# Reading a minibinder interface on an N-acetyltransferase domain

The target, an N-acetyltransferase domain-containing protein: MQLELKPFKEATKEHYQLLLDADPSKEAISKYLDRSFCFEARKGTDLVGVFILLPTRPDTVEIVNVAVAETYQNRGIGTQLLEAALRWAADNSYKVVEIGTGSTSFGQLYLYQKCGFRIVGVDSDFFIEHYKEPIIENNLRLRDMIRLRKYLY

The starting minibinder, 79 residues long: MSDRDSPAGRSFLRALRRAANSGEPVGWVPYPEVADAMTDDEEYLLDVSSLMELALHDGDDAAFDRYRARFLAAWRRIQ

Predicted structure:
Amino acid sequence: MQLELKPFKEATKEHYQLLLDADPSKEAISKYLDRSFCFEARKGTDLVGVFILLPTRPDTVEIVNVAVAETYQNRGIGTQLLEAALRWAADNSYKVVEIGTGSTSFGQLYLYQKCGFRIVGVDSDFFIEHYKEPIIENNLRLRDMIRLRKYLY
Amino acid sequence: MSDRDSPAGRSFLRALRRAANSGEPVGWVPYPEVADAMTDDEEYLLDVSSLMELALHDGDDAAFDRYRARFLAAWRRIQ
Repeated sequence: MQLELKPFKEATKEHYQLLLDADPSKEAISKYLDRSFCFEARKGTDLVGVFILLPTRPDTVEIVNVAVAETYQNRGIGTQLLEAALRWAADNSYKVVEIGTGSTSFGQLYLYQKCGFRIVGVDSDFFIEHYKEPIIENNLRLRDMIRLRKYLY
Repeated sequence: MSDRDSPAGRSFLRALRRAANSGEPVGWVPYPEVADAMTDDEEYLLDVSSLMELALHDGDDAAFDRYRARFLAAWRRIQ
């Protein structure tokens, strides 16, 4: 699908609706947006997706949010967004890209590894410690955060 | 309760302590959650540890040893 990718500096209500699909905490999102490089993907006037890159350490950015609008899911757009993020990071001389996802997020784990990310760590009980209520995903209680990394060189 | 006493803050401090004890890079930390609560010394430790990790990935033992020594010295100064 041909998409128009553009940076944005100030998130609109439309952006927040999509960002919250990937990260249900407006407080967490507000903490990283001001420090991040933010991108939207559109088809015509439709907001199709977003990705947010946060510089965290020397030569490293983290994809802290990536989301595809519900009506556009299952069309390979997630792959397009990740490839665009990786290309942007390489073009801006970053050496490492990191991403985290839930241990029960099987679709995301497949997608990220397909894009060349490798698992480098587990933050055990992350979702137990940071959330008051149990999270059920794919009929499993989500407990652990899986951390993945791709070296661009 | 301060951000340092949050689950993310405790995870971050555990990661620094683990790296100091093992001599291995810190690895991942919950940076978005702790960035504003991190001291300048802790940010330096994280930055040096990232350079250790790149040196390790590159197989550059001399650089790794230099950065590890800097990490451990800085860690000891803040104990």

The target site spans strand residues such as Leu54, Arg57, Arg147 and Tyr151, loop residues including Pro58, Asp59 and Tyr153, and helices bearing Lys31, Arg35 and Glu129. The binder faces it with three helices and a loop. All structures and binding effects here are computed, not measured. Each mutant is compared with the parent sequence, meaning the best design so far.

## The binder's helices and loop

What happens when P7N, W28E and D58V are combined?

Computed binding goes down sharply. In the parent sequence, binder Pro7 rests on target Glu129, binder Trp28 on target Asp123 and Arg147, and binder Asp58 hydrogen-bonds to target Tyr153. The mutant cannot be placed reliably, so the damage cannot be traced to one contact. The edits are dropped.

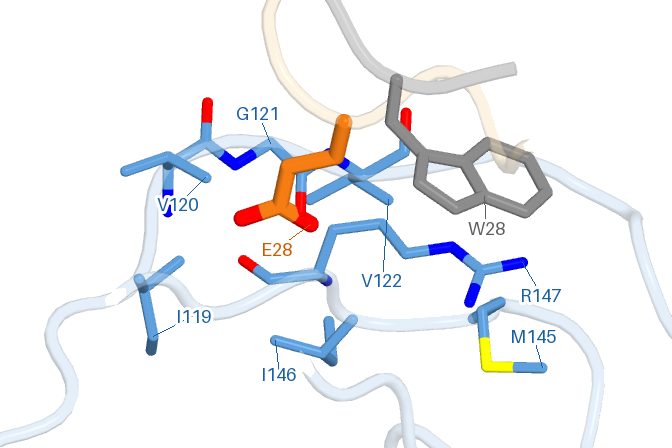
W28E laid onto the parent's pose near target Val120, Val122 and Arg147, with the old side chain gray, the new one orange and target residues blue. Throughout, dashed lines are the polar contacts of just the one model drawn; the text counts only contacts that most of the models share.

How does the binder fare with A35L and D58G?

The modelled interface deteriorates, and the parent sequence stays. Binder Leu35 packs against target Arg35 and Leu54, where alanine only grazes the arginine. Glycine at binder position 58, however, gives up both the hydrogen bond and the packing with target Tyr153, a loss that may outweigh the added contact.

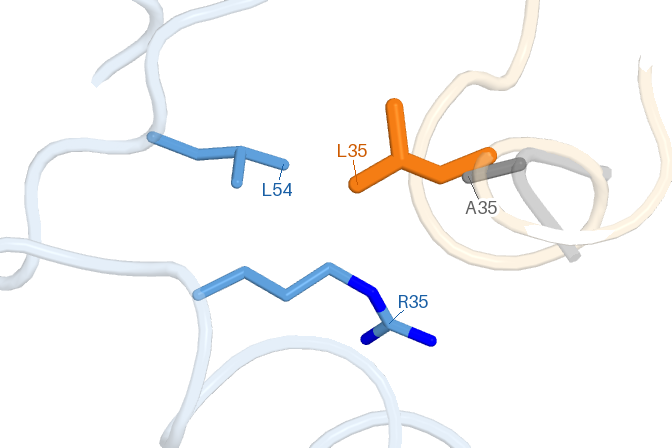
A35L beside target Arg35 and Leu54.

What do the conservative edits Y31F and D36N do?

Predicted binding is about the same, and neither is adopted. Binder Phe31 covers target Leu54 and Thr56 as tyrosine does, suggesting that the ring matters more than its hydroxyl. Binder Asn36 loses the aspartate's salt bridge to target Arg35, at little apparent cost in this pairing.

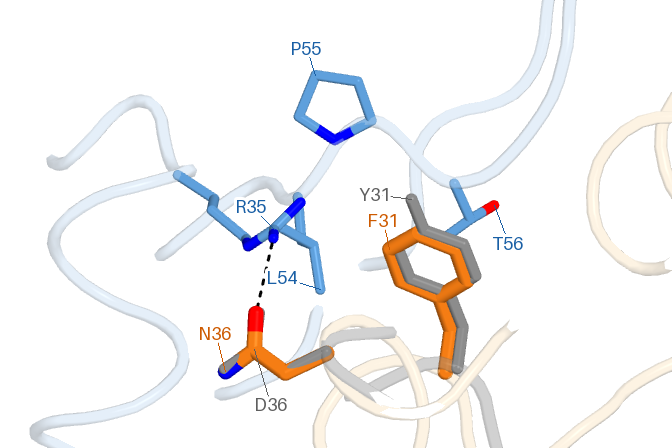
Y31F and D36N with target Arg35, Leu54 and Thr56.

What follows from S11A together with D47L?

The pair is predicted to weaken binding greatly and is discarded. In the parent sequence, binder Ser11 brushes target Asp123, and binder Asp47 lies against target Pro58. Both become nonpolar and no dependable complex emerges, a result these modest contacts do not explain.

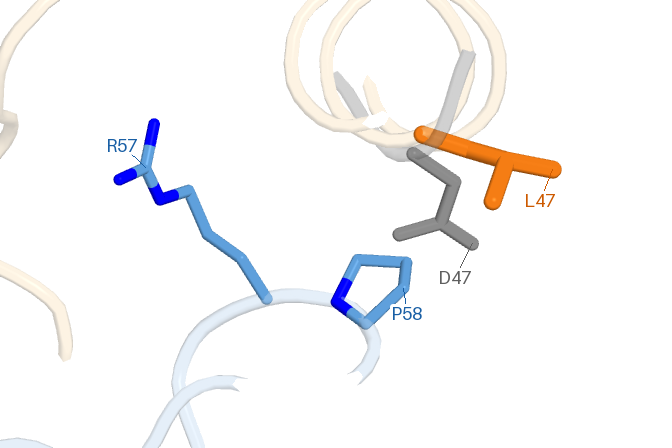
D47L near target Arg57 and Pro58.

## Binder helix 3 and its surroundings

What is the effect of introducing tyrosines through L51Y and E53Y?

The modelled interface improves, making this mutant the parent sequence. Binder Tyr51 settles against target Pro58, which leucine hardly reaches. Binder position 53 trades salt bridges with target Arg57 and Arg149 for packing against both arginines, Val96 and Tyr151, plus a hydrogen bond to target Thr60 and a backbone one to Tyr151. Elsewhere, the backbone of binder Val26 now hydrogen-bonds to target Arg57, and binder Trp28 to target Glu62. Broad rings plausibly suit these surfaces, though neither edit is tested alone.

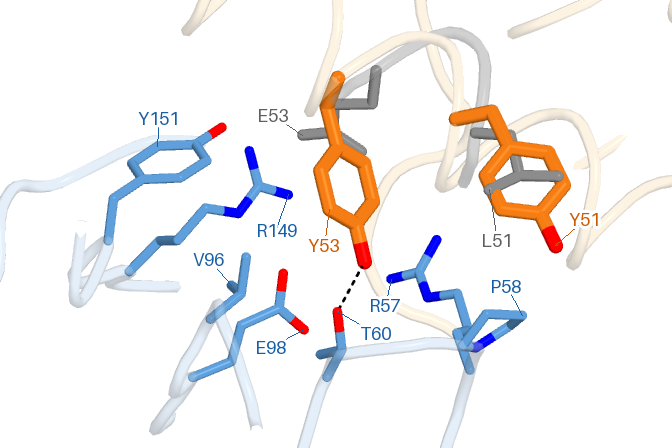
E53Y and L51Y among target Arg57, Pro58, Thr60, Val96, Arg149 and Tyr151.

How do Y31Q, P32I and L54W affect the complex?

Computed binding falls steeply, so none is kept. Beforehand, binder Tyr31 and Pro32 share a patch around target Leu54, while the binder's own Leu54 meets target Asp59, Lys95 and Tyr153. The mutant has no trustworthy placement. Losing the rings, crowding by tryptophan, or both could be responsible.

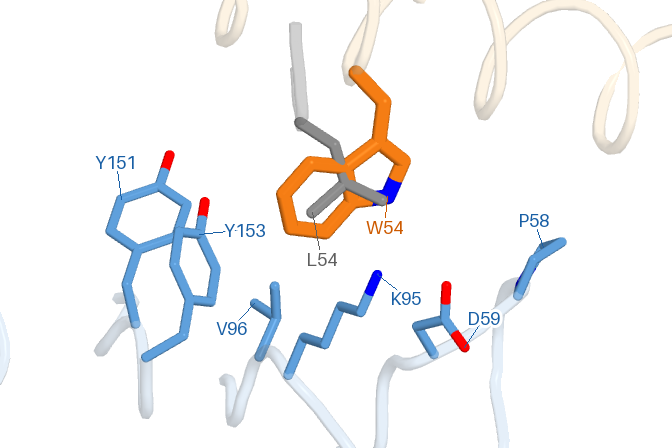
L54W with target Asp59, Lys95, Tyr151 and Tyr153.

What comes of pairing R14Q with D58G?

Predicted binding is much weaker, and the pair is rejected. The edits remove the side chains that form a salt bridge with target Glu129 and a hydrogen bond with target Tyr153, and the binder's position becomes uncertain. D58G does less harm in its earlier pairing, hinting that binder Arg14 matters, although the backgrounds differ.

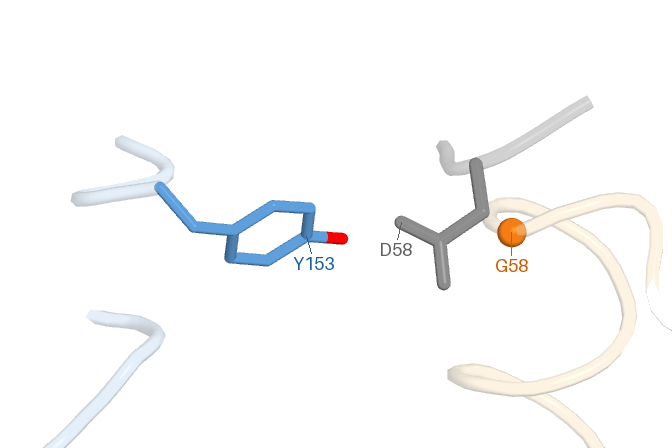
D58G next to target Tyr153.

## Around binder positions 33 and 53

Where do G23R and E33L take the design?

Computed binding goes up, and both edits enter the parent sequence. Binder position 23 makes no lasting target contact before or after. Binder Leu33 packs against target Ala28 and Lys31, which glutamate only skims, perhaps because leucine suits a methyl group and lysine's hydrocarbon stem. Hydrogen bonds also appear from binder Ser49 to target Arg57 and from binder Ser50 to the backbone of target Pro58. Each edit's share remains unknown.

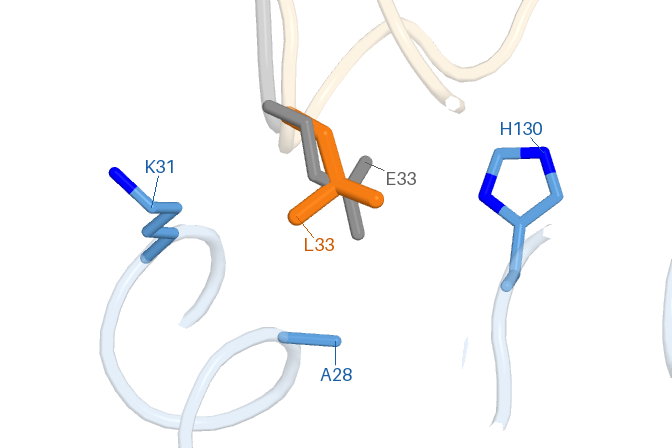
E33L facing target Ala28, Lys31 and His130.

What do V26F and Y53T change?

They are predicted to weaken binding and are set aside. Binder Thr53 scarcely reaches target Arg57, Arg149 and Tyr151, and seems too short to replace tyrosine's packing and hydrogen bonds. The loop may contribute too: binder position 26 loses its backbone hydrogen bond to target Arg57, and binder Trp28 its bond to target Glu62.

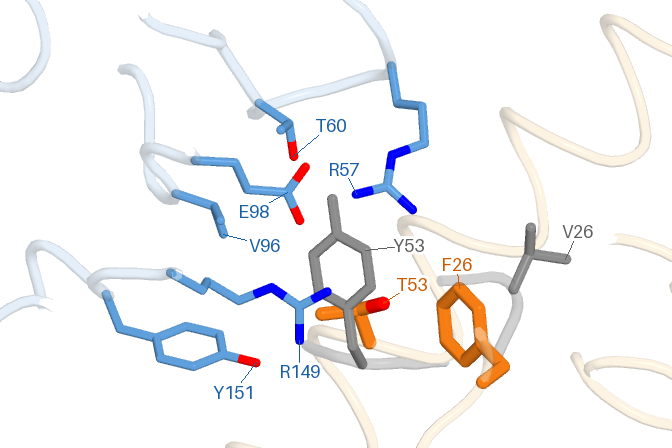
Y53T and V26F with target Arg57, Thr60, Arg149 and Tyr151.

What if Y53E restores the starting glutamate, alongside A35V and D61R?

The modelled interface deteriorates, leaving the parent sequence in place. Binder Glu53 regains salt bridges to target Arg57 and Arg149 but gives up the tyrosine's wider contacts. Hydrogen bonds from binder Val26 and Ser49 to target Arg57 also disappear. Binder Val35 touches target Arg35 as alanine does, and binder position 61 stays off the interface.

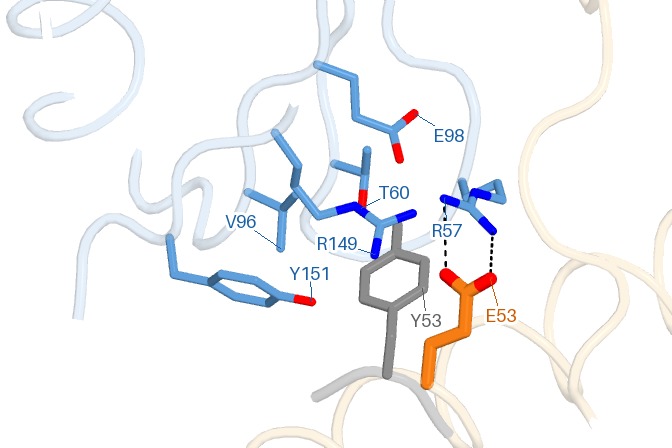
Y53E among target Arg57, Thr60, Val96 and Arg149.

How do A35V and Y53E behave with S22T instead?

Computed binding is essentially unchanged, and the parent sequence is retained. Binder Glu53 again bridges target Arg57 and Arg149, here close to the like charge of target Glu98, while binder position 22 has no stable contact. Glutamate can therefore apparently stand in for tyrosine in some settings. The contacts do not explain why this mutant and the previous one differ.

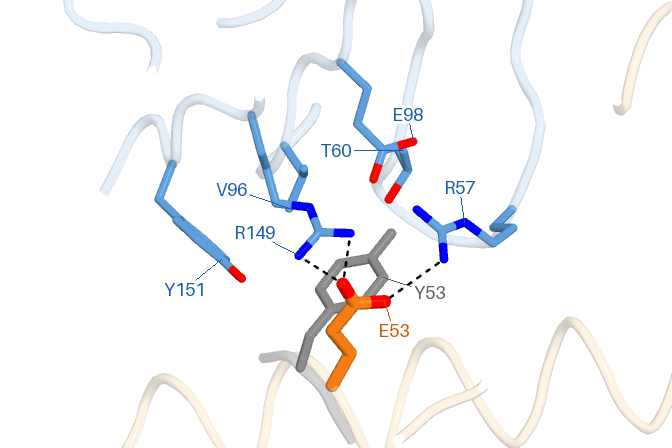
Y53E with target Arg57, Glu98 and Arg149.

What results from combining S11A with L33D?

The modelled interface deteriorates severely, and both edits are dropped. No reliable bound arrangement is found. Aspartate is short and charged, so it probably cannot reproduce the packing of binder Leu33 against target Ala28 and Lys31. Yet S11A also appears in an earlier large decline, so binder Ser11 may matter despite its faint contacts.

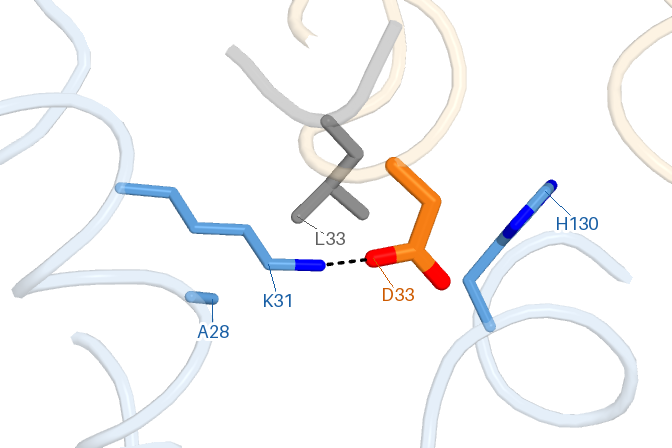
L33D near target Ala28, Lys31 and His130.

## From binder helix 1 through the loop to helix 3

How does the interface respond to P7I and D47H?

Predicted binding weakens, so neither is carried forward. Binder Ile7 still meets target Glu129 and His130, and binder His47 still meets target Pro58. The losses lie elsewhere: binder Tyr53 no longer packs against target Tyr151 or makes its backbone hydrogen bond there, suggesting a shift in how helix 3 sits.

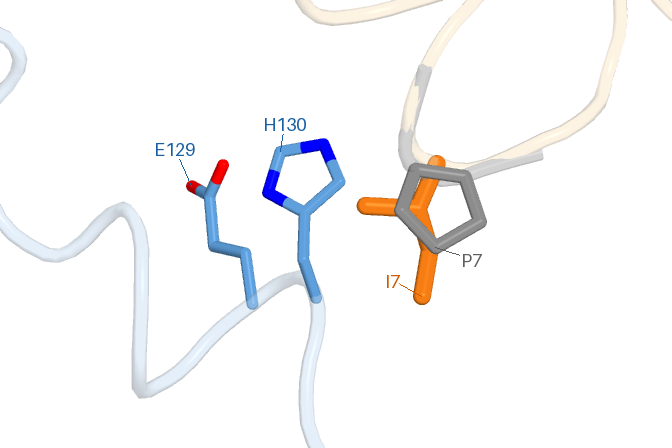
P7I beside target Glu129 and His130.

What happens with W28Y and Y31R?

Computed binding drops a long way, and the mutant is discarded. Binder Tyr28 contacts and hydrogen-bonds to target Arg147 but lacks tryptophan's links to target Glu62 and Phe126. Binder Arg31 bonds to the backbone of target Thr56 but leaves target Leu54. Binder Val26 and Gly27 also lose their backbone bonds to target Arg57. The new hydrogen bonds seem a poor exchange for the original fit.

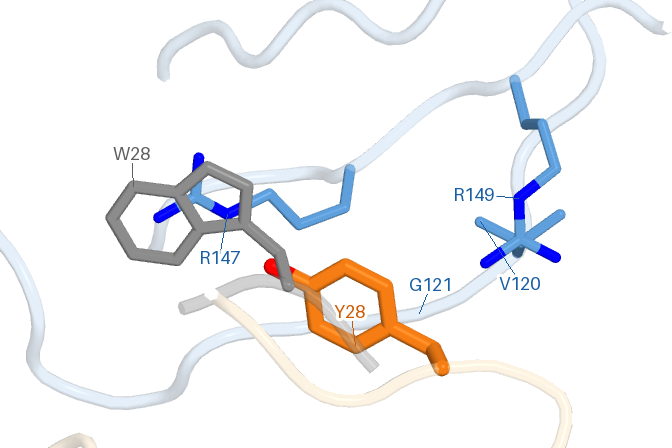
W28Y near target Val120, Arg147 and Arg149, with the parent laid onto the mutant's pose.

What do A35V, D40P and L45A do together?

They are predicted to strengthen binding, and all three join the parent sequence. Binder Val35 keeps alanine's contact with target Arg35, while binder positions 40 and 45 remain without steady target contact. Binder Ser50 gains packing against target Pro58, and binder Pro7 loses it with target His130. These contacts explain little, so an effect on the binder's own shape is possible.

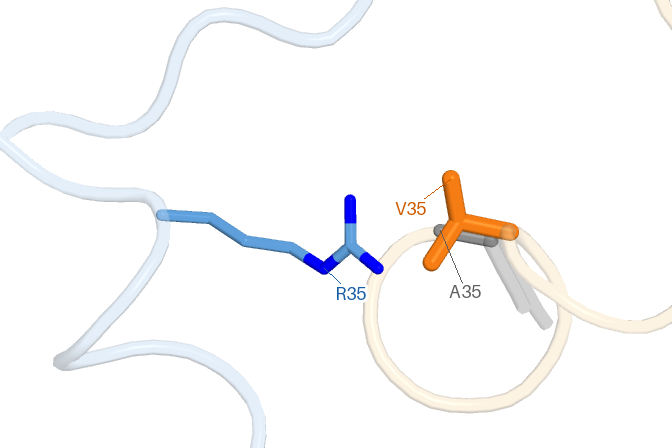
A35V against target Arg35.

Which way does computed binding move with D36Q and L54T?

It goes down markedly, and the parent sequence stands. Binder Gln36 loses the salt bridge to target Arg35. Binder Leu54 fits among target Asp59, Lys95, Tyr151 and Tyr153, whereas threonine only grazes that patch. Since the D36N mutant tolerates losing the same bridge, the missing leucine packing is the likelier cause.

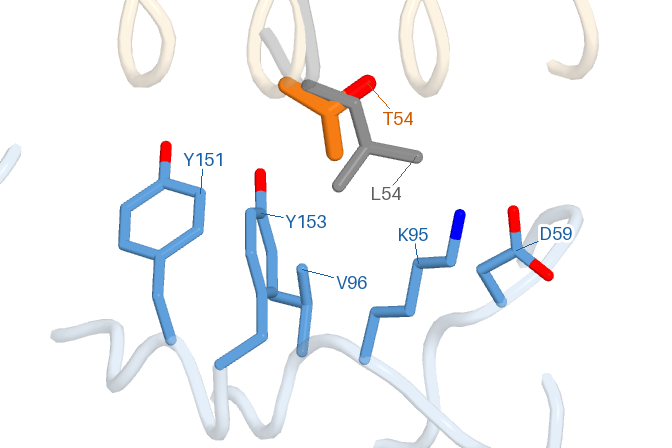
L54T among target Asp59, Lys95, Val96, Tyr151 and Tyr153.

What is the consequence of W28Q with L46S?

The modelled interface deteriorates greatly, and neither edit is kept. Binder Gln28 only brushes target Glu98 and Arg147, without tryptophan's packing or hydrogen bond. Binder Ser46 barely reaches target Arg57, which leucine leans on, and that arginine loses its bonds to binder Val26, Gly27 and Ser49. The larger side chains may hold this polar network in position.

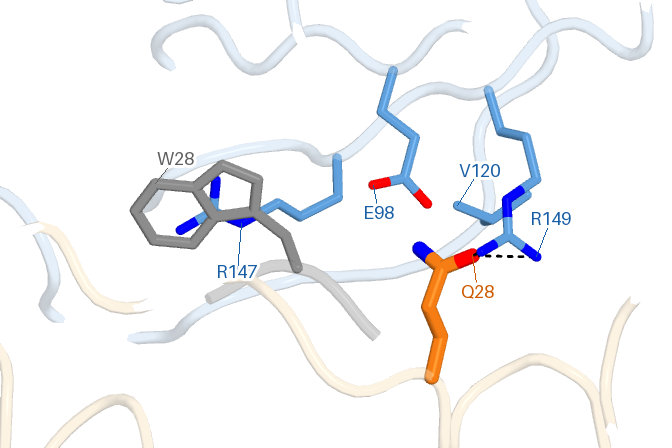
W28Q near target Glu98, Arg147 and Arg149, with the parent superimposed on the mutant's pose.

How does a mutant carrying V26T and L54R fare?

Its predicted binding is far weaker, so it is rejected. Binder Arg54 retains much of leucine's packing and adds a salt bridge to target Asp59, but approaches the positive charge of target Lys95. Binder positions 26 and 27 lose their backbone bonds to target Arg57, and binder Trp28 its bond to target Glu62. Repulsion, a disturbed loop or both may outweigh the new bridge.

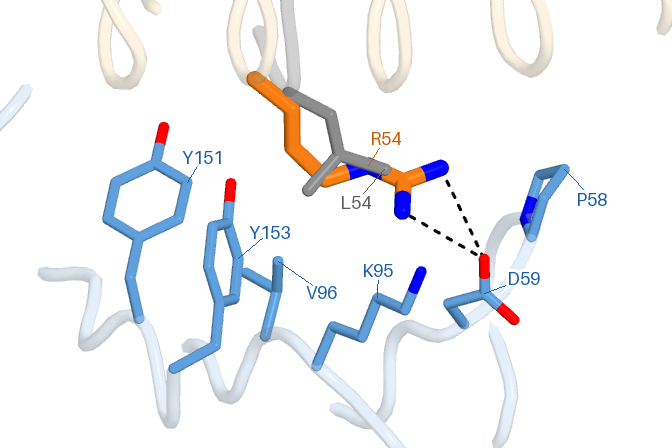
L54R with target Asp59, Lys95, Val96, Tyr151 and Tyr153.

## The whole interface

The best design carries G23R, E33L, A35V, D40P, L45A, L51Y and E53Y. Its interface is modelled with confidence, and its predicted binding is far better than the starting design's.

Its sequence: MSDRDSPAGRSFLRALRRAANSREPVGWVPYPLVVDAMTPDEEYALDVSSYMYLALHDGDDAAFDRYRARFLAAWRRIQ

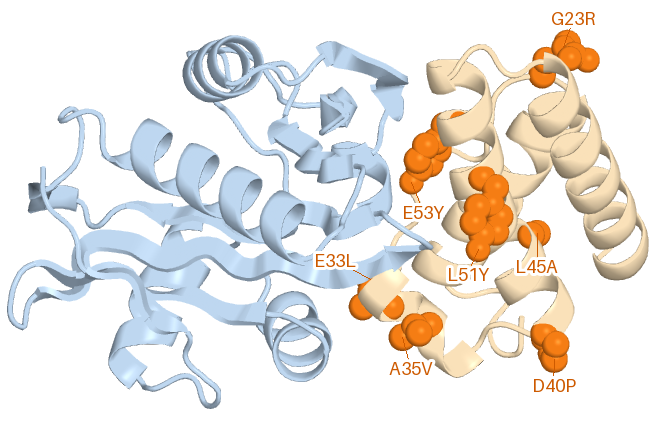
The final complex, with the target pale blue, the binder pale orange and side chains that differ from the start as orange spheres.

The predictions favor a binder that surrounds target Arg57, using the backbone of binder Val26 and Gly27 together with binder Leu46, Ser49, Ser50 and Tyr53. They favor tryptophan at binder position 28, where one side chain packs against target Phe126 and Arg147 and hydrogen-bonds to target Glu62.

On binder helix 3, the preferred combination is tyrosine at 51 and 53, leucine at 54 and aspartate at 58, covering target Pro58 and the patch around target Tyr151 and Tyr153. Glutamate at binder position 53 is sometimes tolerated. On helix 2, the models favor an aromatic ring at 31 and nonpolar packing from 32, 33 and 35, while the salt bridge from 36 appears dispensable. On helix 1, the best design keeps Ser11 and pairs Arg14 with target Glu129.

The predictions argue against replacing binder Trp28 or Leu54, putting glutamine or arginine at 31, removing Asp47 or Asp58, or disturbing the loop at 26 and 27, although each warning rests on combined edits. In these models, an added hydrogen bond or salt bridge does not make up for losing the surrounding fit.